# Nanobody substitutions against LpqV

The target was the LpqV protein of Mycobacteriaceae: MTTAVGAPAESTEDDYFQACMAARTWMEQRGDDLRVQIEPYLAMVQSTQSAGPATFGAPWSELSAGQQSAVIVAVEAAADRMCG

The starting nanobody, numbered sequentially along its chain, was: QVQLVESGGGLVQAGGTLKLSCAASGSISIFIVMAWYRQAPGKQRELVASINRKGDTYYADSVKGRFTISKDNAENTLYLRMNSLKPEDTAVYYCKALRFGGGYIFLYWGQGTQVTVSS

Predicted structure:
Amino acid sequence: MTTAVGAPAESTEDDYFQACMAARTWMEQRGDDLRVQIEPYLAMVQSTQSAGPATFGAPWSELSAGQQSAVIVAVEAAADRMCG
Amino acid sequence: QVQLVESGGGLVQAGGTLKLSCAASGSISIFIVMAWYRQAPGKQRELVASINRKGDTYYADSVKGRFTISKDNAENTLYLRMNSLKPEDTAVYYCKALRFGGGYIFLYWGQGTQVTVSS
């Protein structure tokens, strides 16, 4: 389950902002209802394992559980345009 | 630990005005963003408006031009002024805030205040 990480969300403010904006940009390319894009986006970042701003500069599998939780928080916030 | 408490809801005629308050138990200057959400019966909670630390605002299309979000750091309070209210604005309105501390993200929600707009 792409949204089932339960650790406290661990992030710097800049890492959060970058992850949130990466998600928002991706979601906005796919339509106006960003909330339906949360699950597809999380599945994509978890599978591609790229080391970009979407996942704090590291592949998803190398993030701590707390960092994974923070990416999920950032992606959910991106759907509401609450990046900061 | 910060608590958020909404007030100012009530029954109002269509075309009327209400001002909602979200009082924080501590300083609101620590929040990178604060927002109002609403949830009508049978619907998902939706963003209404947000304001960041710098004062930049965002509004949902359905309320743009009618609602104004603001905050008062001295009073530790977030506001939503709602003008030209419509029956479709009927909902429970929630305050939300997000901050960082000690390397972690903290999210806070209020309990909500009911707004009912009669035609």

All structures and effects on binding were computed, and none was measured by experiment.

Candidate 1. Three binder substitutions were combined: asparagine 52 to alanine, tyrosine 104 to phenylalanine and leucine 107 to proline. Asn52, in CDR2, had rested against target Gly84; in CDR3, Tyr104 had lain against target Pro8 and Glu10, and Leu107 had grazed Val73. The combination appeared detrimental to predicted binding. Ala52 and Phe104 kept the old contacts and Phe104 added target Ala9, but Pro107 made no lasting contact. Proline may have constrained the loop, although its effect was not isolated. The starting design remained the parent sequence.

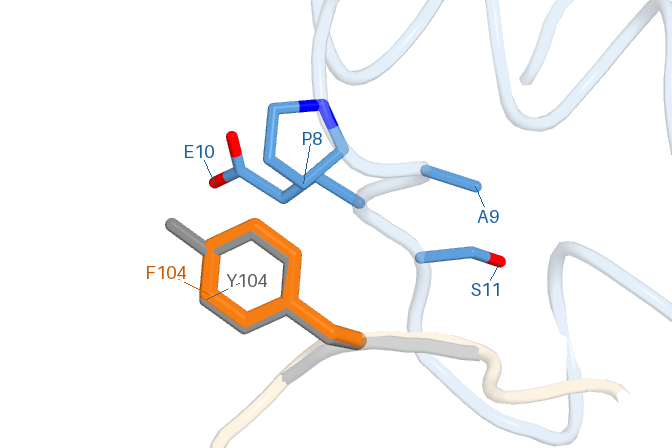
Tyrosine 104 to phenylalanine beside target Pro8, Ala9, Glu10 and Ser11, with the old side chain gray, the new one orange and target residues blue. Dashes in these pictures mark polar contacts in a single prediction; the text goes by what most predictions agree on, which may be fewer bonds.

Candidate 2. The next substitution was isoleucine 105 to leucine, in CDR3. Ile105 had formed a backbone hydrogen bond with target Ala9 and nestled among Ala9, Ser11, Tyr16, Ala70 and Val73. The predicted outcome was a decline in binding. Leucine kept everything except the Ser11 contact. Since the two residues are isomers, this largely hydrophobic pocket probably cared about where the side chain branched. Ile105 stayed.

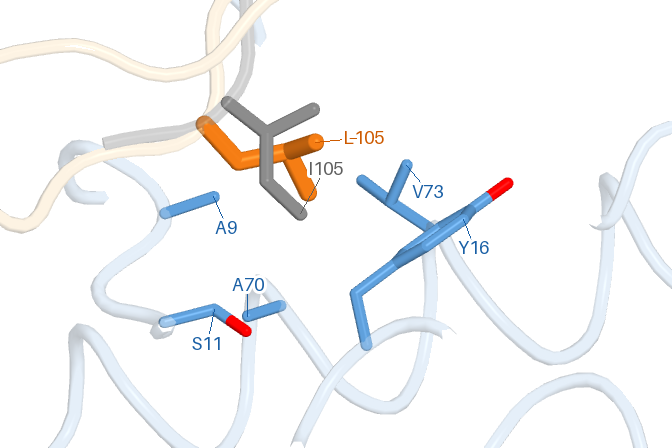
Isoleucine 105 to leucine among target Ala9, Ser11, Tyr16, Ala70 and Val73.

Candidate 3. This candidate changed tyrosine 58 to tryptophan, lysine 96 to arginine and phenylalanine 100 to tyrosine. Tyr58, in CDR2, had touched and hydrogen-bonded to target Arg81; in CDR3, Lys96 had met target Met82, and Phe100 had covered Ser11, Thr12, Glu13 and Tyr16. Predicted affinity decreased sharply relative to the parent sequence, and the complex could not be modelled reliably. All three side chains grew, so crowding was plausible, but none could be singled out. All were dropped.

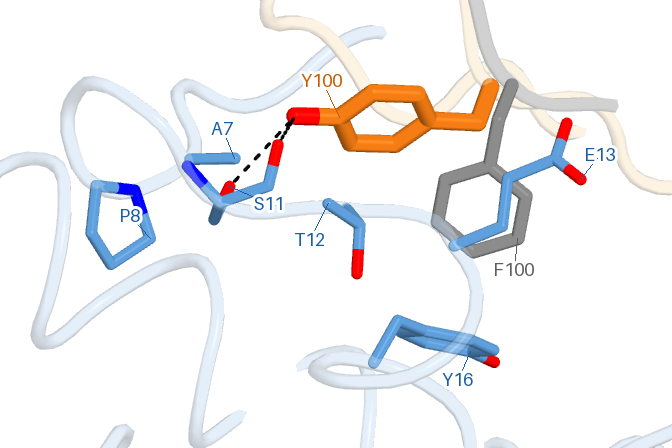
Phenylalanine 100 to tyrosine near target Ser11, Thr12, Glu13 and Tyr16.

Candidate 4. Isoleucine 105 to valine shortened the binder side chain that occupied the target pocket around Tyr16, Ala70 and Val73. Predicted affinity was diminished. Val105 kept the backbone bond to target Ala9 but lost all its packing, while binder Leu107 settled against Val73. Valine branches like isoleucine but apparently lacked the reach, and it was not kept.

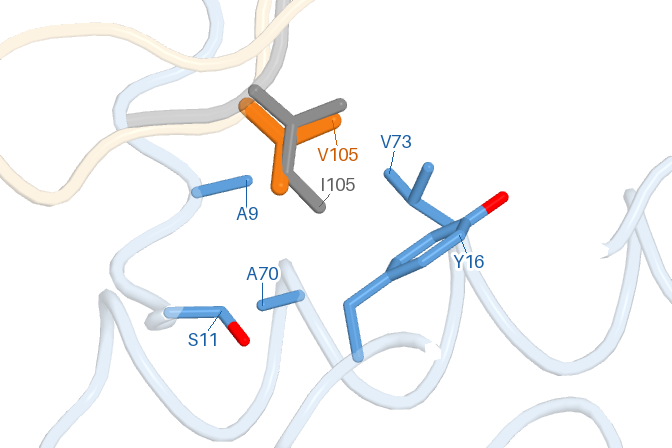
Isoleucine 105 to valine with target Ala9, Ser11, Tyr16, Ala70 and Val73.

Candidate 5. The substitutions were isoleucine 32 to phenylalanine, arginine 53 to lysine and glycine 103 to lysine, in CDR1, CDR2 and CDR3 respectively. Ile32 had leaned on target Glu13 and Tyr16, Arg53 had formed a salt bridge with Glu13, and Gly103 had made a backbone hydrogen bond with Ser11. Predicted binding stayed about level. Phe32 added target Gly84, and Lys103 kept the backbone bond while gaining a salt bridge with Glu10, but Lys53 only brushed Glu13. Gains and losses may have cancelled. The parent sequence was unchanged.

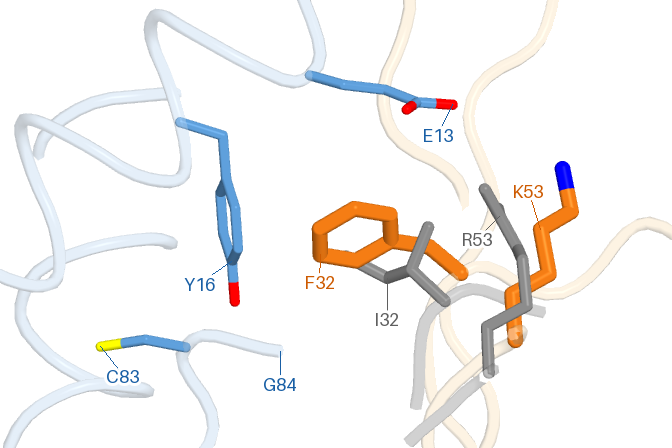
Isoleucine 32 to phenylalanine and arginine 53 to lysine near target Glu13, Tyr16, Cys83 and Gly84.

Candidate 6. Lysine 96 to methionine removed a charge from the binder's CDR3, where the lysine had lain against target Met82. It appeared severely detrimental to predicted binding and was discarded. No dependable binding arrangement emerged. The Met82 contact did not explain this, since methionine should suit a nonpolar neighbor; the lysine may also have supported the loop's shape.

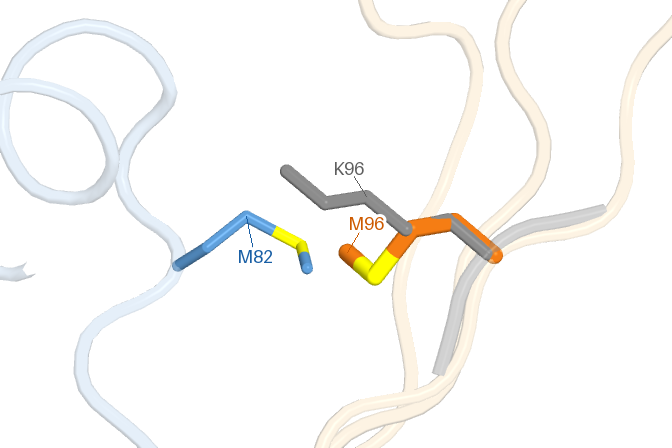
Lysine 96 to methionine near target Met82, with the variant laid onto the parent's pose.

Candidate 7. Arginine 53 to tyrosine altered the CDR2 residue that had paired with target Glu13. The predicted outcome was a steep decline, with no trustworthy model of the complex. Tyrosine cannot form a salt bridge, and its ring is less adaptable than an arginine chain. Lysine had been tolerated in candidate 5, so positive charge near Glu13 probably mattered. Arg53 stayed.

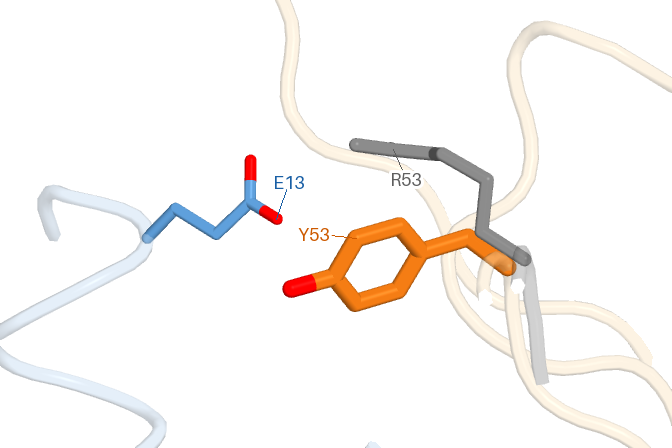
Arginine 53 to tyrosine near target Glu13, with the variant laid onto the parent's pose.

Candidate 8. Serine 50 to arginine lengthened a CDR2 side chain that had only just reached target Met82. Predicted affinity increased relative to the parent sequence. Arg50 lay along Met82 and hydrogen-bonded to the backbone of target Arg81, probably using its nonpolar stem for the former and its charged tip for the latter. This apparently outweighed the loss of contacts between binder Lys96 and Met82 and between binder Phe100 and target Ser11. The candidate became the parent sequence.

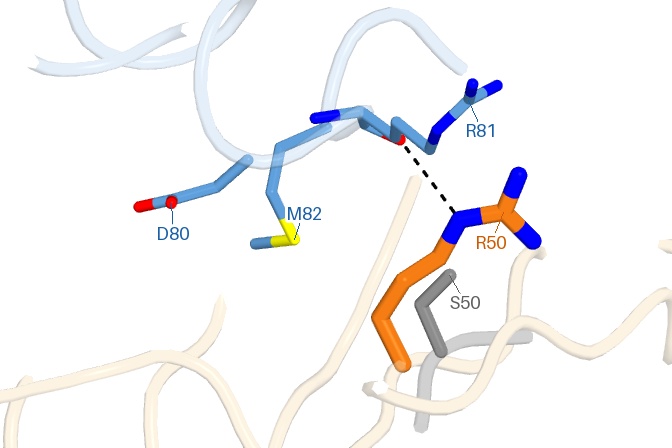
Serine 50 to arginine beside target Asp80, Arg81 and Met82.

Candidate 9. Isoleucine 32 to valine, leucine 98 to isoleucine and glycine 103 to arginine were made together. In this parent, Ile32 and the CDR3 residue Leu98 had both touched target Tyr16, and Gly103 had bonded to the Ser11 backbone. Predicted affinity was greatly diminished, and the binder's placement became uncertain. Altering both of these Tyr16 neighbors may have loosened that patch, but the combination left the cause open. None was carried forward.

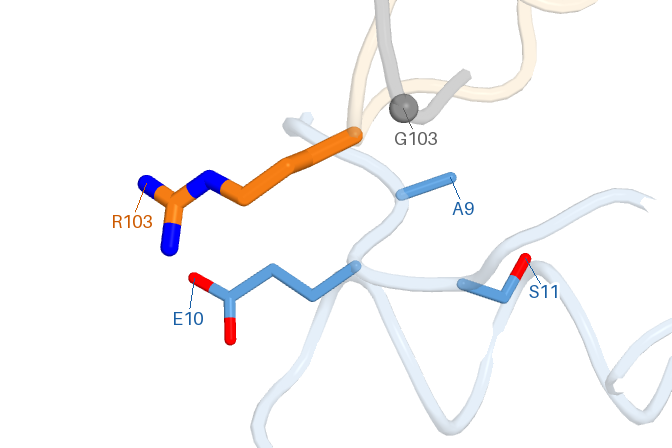
Glycine 103 to arginine near target Ala9, Glu10 and Ser11.

Candidate 10. Isoleucine 105 to valine was repeated with Arg50 present, Ile105 still filling the target pocket between Ala9, Ser11, Tyr16, Ala70 and Val73. Predicted binding dropped. Again only the backbone bond to Ala9 survived at this position, and a new contact between binder Tyr104 and Ala9 did not compensate. The pocket seemed underfilled in both backgrounds, and Ile105 stayed.

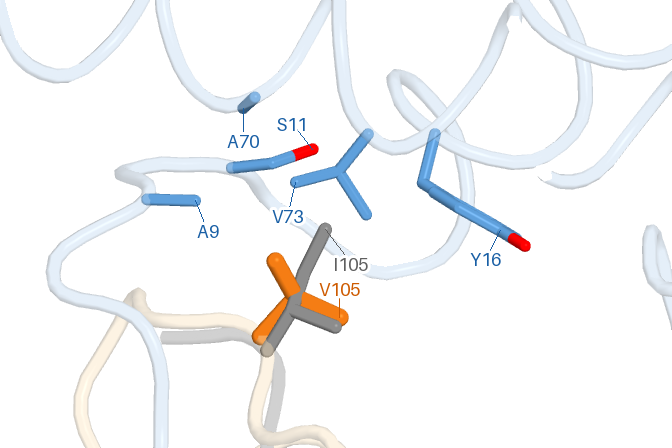
Isoleucine 105 to valine among target Ala9, Ser11, Tyr16, Ala70 and Val73.

Candidate 11. This candidate combined lysine 54 to asparagine, tyrosine 58 to histidine and leucine 98 to isoleucine. Lys54, in CDR2, had made no lasting target contact, Tyr58 had touched and hydrogen-bonded to target Arg81, and Leu98 had met Tyr16. The set appeared beneficial to predicted binding. Asn54 stayed clear of the target, His58 lay against Arg81 without the hydrogen bond, and Ile98 traded Tyr16 for Met82. Binder Ile32 regained target Glu13, and binder Lys96 regained Met82. Closer enclosure of Met82 was a plausible reason, though no substitution could be credited alone. All three entered the parent sequence.

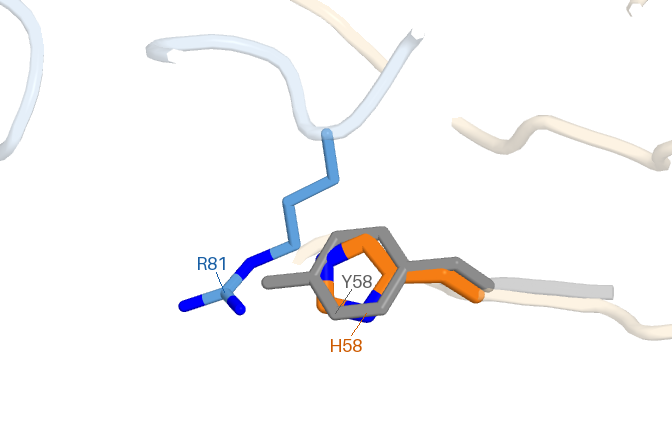
Tyrosine 58 to histidine beside target Arg81.

Candidate 12. The substitutions were isoleucine 32 to valine, valine 33 to alanine and glycine 103 to arginine. In CDR1, Ile32 had touched target Glu13 and Tyr16, and Val33 had touched Met82; Gly103 had bonded to the Ser11 backbone. The predicted outcome was a large decline. Val32 lost Tyr16, while Ala33 still reached Met82. Arg103 kept the backbone bond and formed a salt bridge with target Glu10, and binder Arg50 gained packing against Arg81. These additions probably could not offset the trimming of CDR1, and the set was dropped.

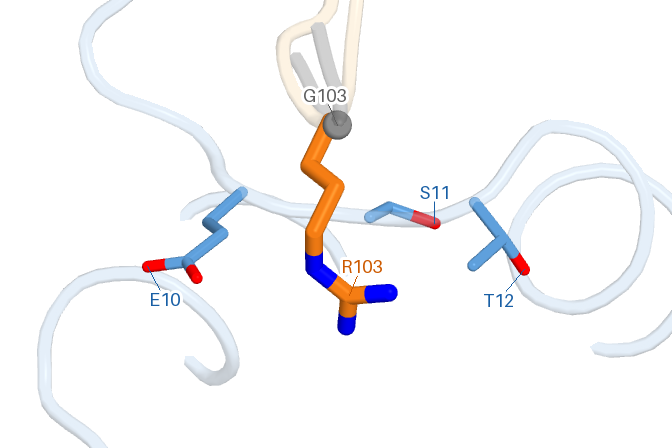
Glycine 103 to arginine near target Glu10, Ser11 and Thr12.

Candidate 13. Leucine 107 to tryptophan enlarged a CDR3 residue that by now rested against target Val73. Predicted affinity decreased sharply, and no reliable complex was obtained. The broad ring may not have fitted beside Val73, which also lined the pocket for binder Ile105. Leu107 stayed.

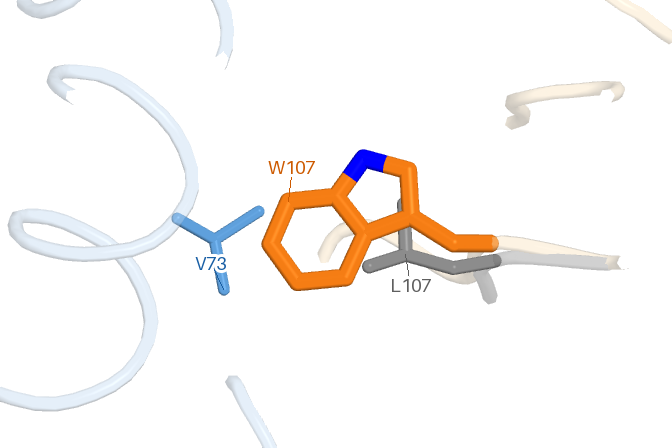
Leucine 107 to tryptophan near target Val73, with the variant laid onto the parent's pose.

Candidate 14. Asparagine 52 to alanine was tried alone, at the binder position that had met the target's last residue, Gly84. Predicted affinity was roughly retained. Ala52 only skimmed Gly84, so that contact probably contributed little, and the decline in candidate 1 more likely involved its other substitutions. The parent sequence kept Asn52.

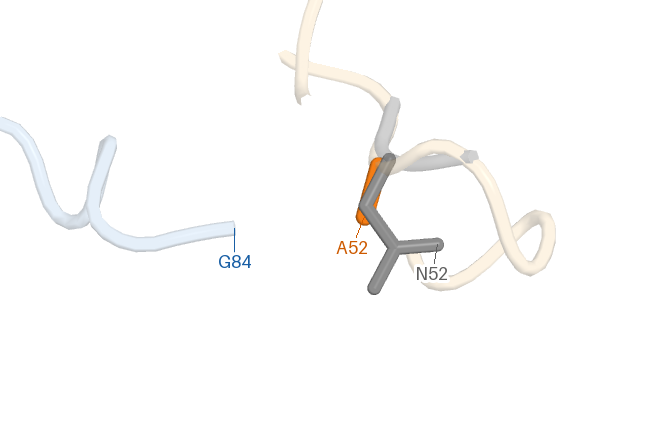
Asparagine 52 to alanine beside target Gly84.

Candidate 15. Isoleucine 32 to valine was also tried alone, shortening the binder side chain that had spanned target Glu13 and Tyr16. Predicted binding dropped steeply. Val32 held no steady contact, the binder shifted on the target, and binder Lys96 lost Met82. Position 32 apparently needed enough bulk to seat the nanobody, consistent with the tolerance of phenylalanine in candidate 5. Valine here could have accounted for much of the loss in candidates 9 and 12. Ile32 stayed.

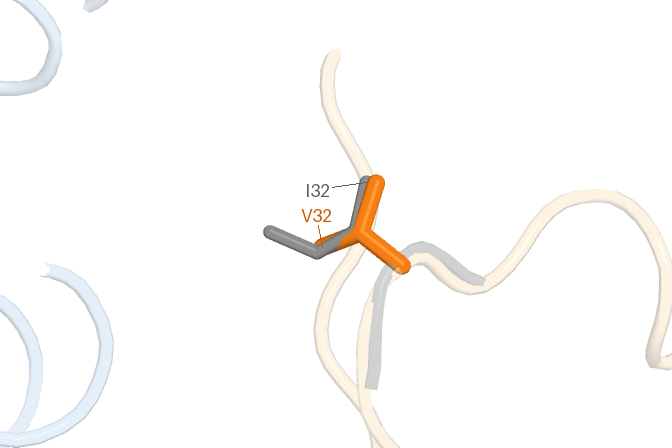
Isoleucine 32 to valine, with the old binder laid onto the new pose and no target residue close enough to be drawn.

Candidate 16. Aspartate 56 to glutamate, glycine 103 to arginine and isoleucine 105 to leucine were combined. Asp56, in CDR2, had no lasting target contact; Gly103 and Ile105 had bonded to the backbone of target Ser11 and Ala9 respectively, with Ile105 also filling its pocket. The set appeared strongly detrimental to predicted binding, gave no dependable placement and was discarded. Leu105 probably contributed, as in candidate 2. Arg103 had only ever accompanied substitutions that were unfavorable alone, so its own effect remained unknown.

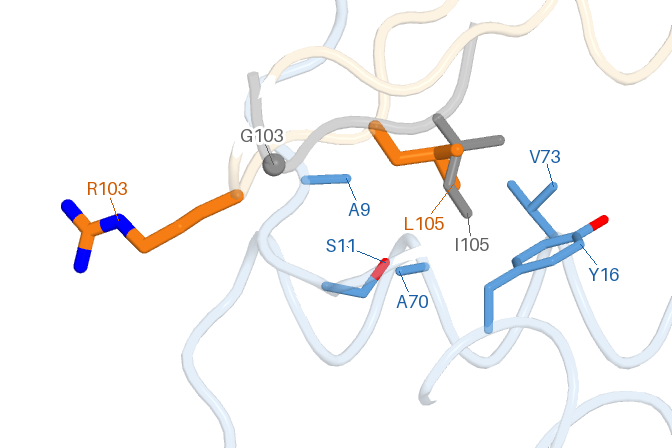
Isoleucine 105 to leucine and glycine 103 to arginine near target Ala9, Ser11, Tyr16, Ala70 and Val73.

Candidate 17. Valine 33 to alanine trimmed a CDR1 side chain that had touched target Met82. The predicted outcome was a decline. Ala33 still met Met82 and binder Tyr37 joined it, but binder Lys96 lost Met82 and binder Ile32 lost target Glu13. Valine's bulk probably helped hold the surrounding contacts in place, and it was kept.

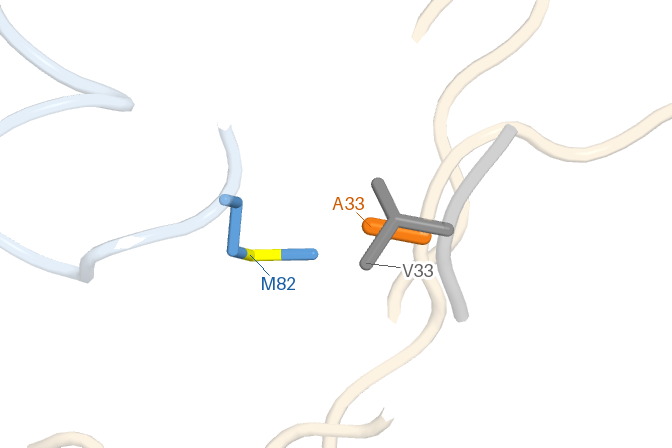
Valine 33 to alanine beside target Met82.

Candidate 18. Isoleucine 105 to phenylalanine put a ring where the binder's isoleucine had fitted among target Ala9, Ser11, Tyr16, Ala70 and Val73. Predicted affinity decreased greatly relative to the parent sequence, and the complex could not be modelled with confidence. With valine apparently too short and leucine the wrong shape, phenylalanine was probably too large. Ile105 stayed.

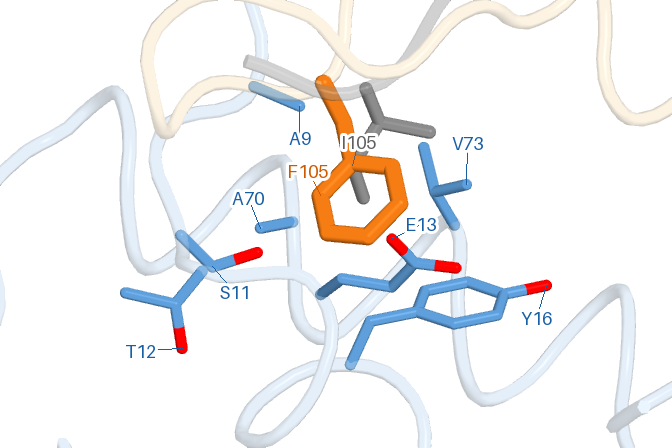
Isoleucine 105 to phenylalanine near target Ala9, Ser11, Tyr16, Ala70 and Val73.

The best design was candidate 11, carrying serine 50 to arginine, lysine 54 to asparagine, tyrosine 58 to histidine and leucine 98 to isoleucine. Its interface was modelled with confidence, and it was predicted to bind far better than the starting design. Its sequence was: QVQLVESGGGLVQAGGTLKLSCAASGSISIFIVMAWYRQAPGKQRELVARINRNGDTHYADSVKGRFTISKDNAENTLYLRMNSLKPEDTAVYYCKAIRFGGGYIFLYWGQGTQVTVSS

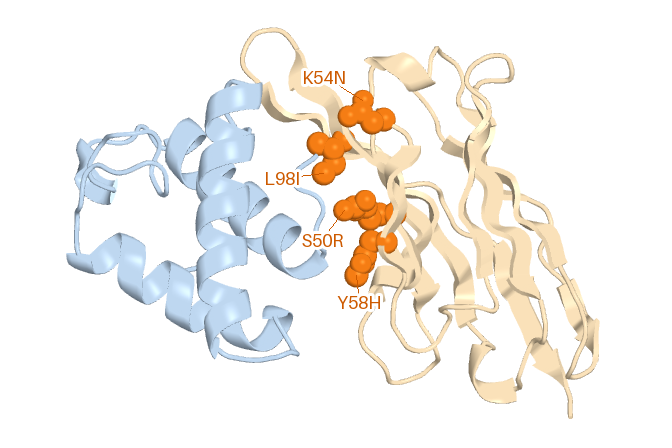
The whole final complex, with the target pale blue, the binder pale orange and the side chains that differ from the start as orange spheres.

At the target's C-terminal end, the predictions favored enclosing Met82, which was surrounded by binder Val33, Ala35, Arg50, Lys96 and Ile98. Arginine at position 50 was the only gain traced to a single substitution, and it came despite lying near the like charge of target Arg24. Binder His58 lay against target Arg81. Framework residues Tyr37 and Leu47 met target Asp80, the tyrosine through a hydrogen bond, but neither was varied.

Toward the target's N-terminal end, the predictions favored isoleucine at binder position 105 for the pocket lined by Tyr16, Ala70 and Val73, with leucine at 107 alongside. They favored at least isoleucine's bulk at 32, against target Glu13 and Tyr16, and a positive side chain at 53 facing Glu13. Binder Phe100 covered target Ser11 to Glu13 and Tyr16, while the backbone at positions 103 and 105 paired with target Ser11 and Ala9. Position 52 tolerated alanine, and a salt bridge from 103 to target Glu10 brought no demonstrated benefit. The predictions argued against shrinking positions 32, 33 or 105, reshaping 105 to leucine, replacing Lys96 with methionine, or placing aromatic rings at 53, 105 or 107.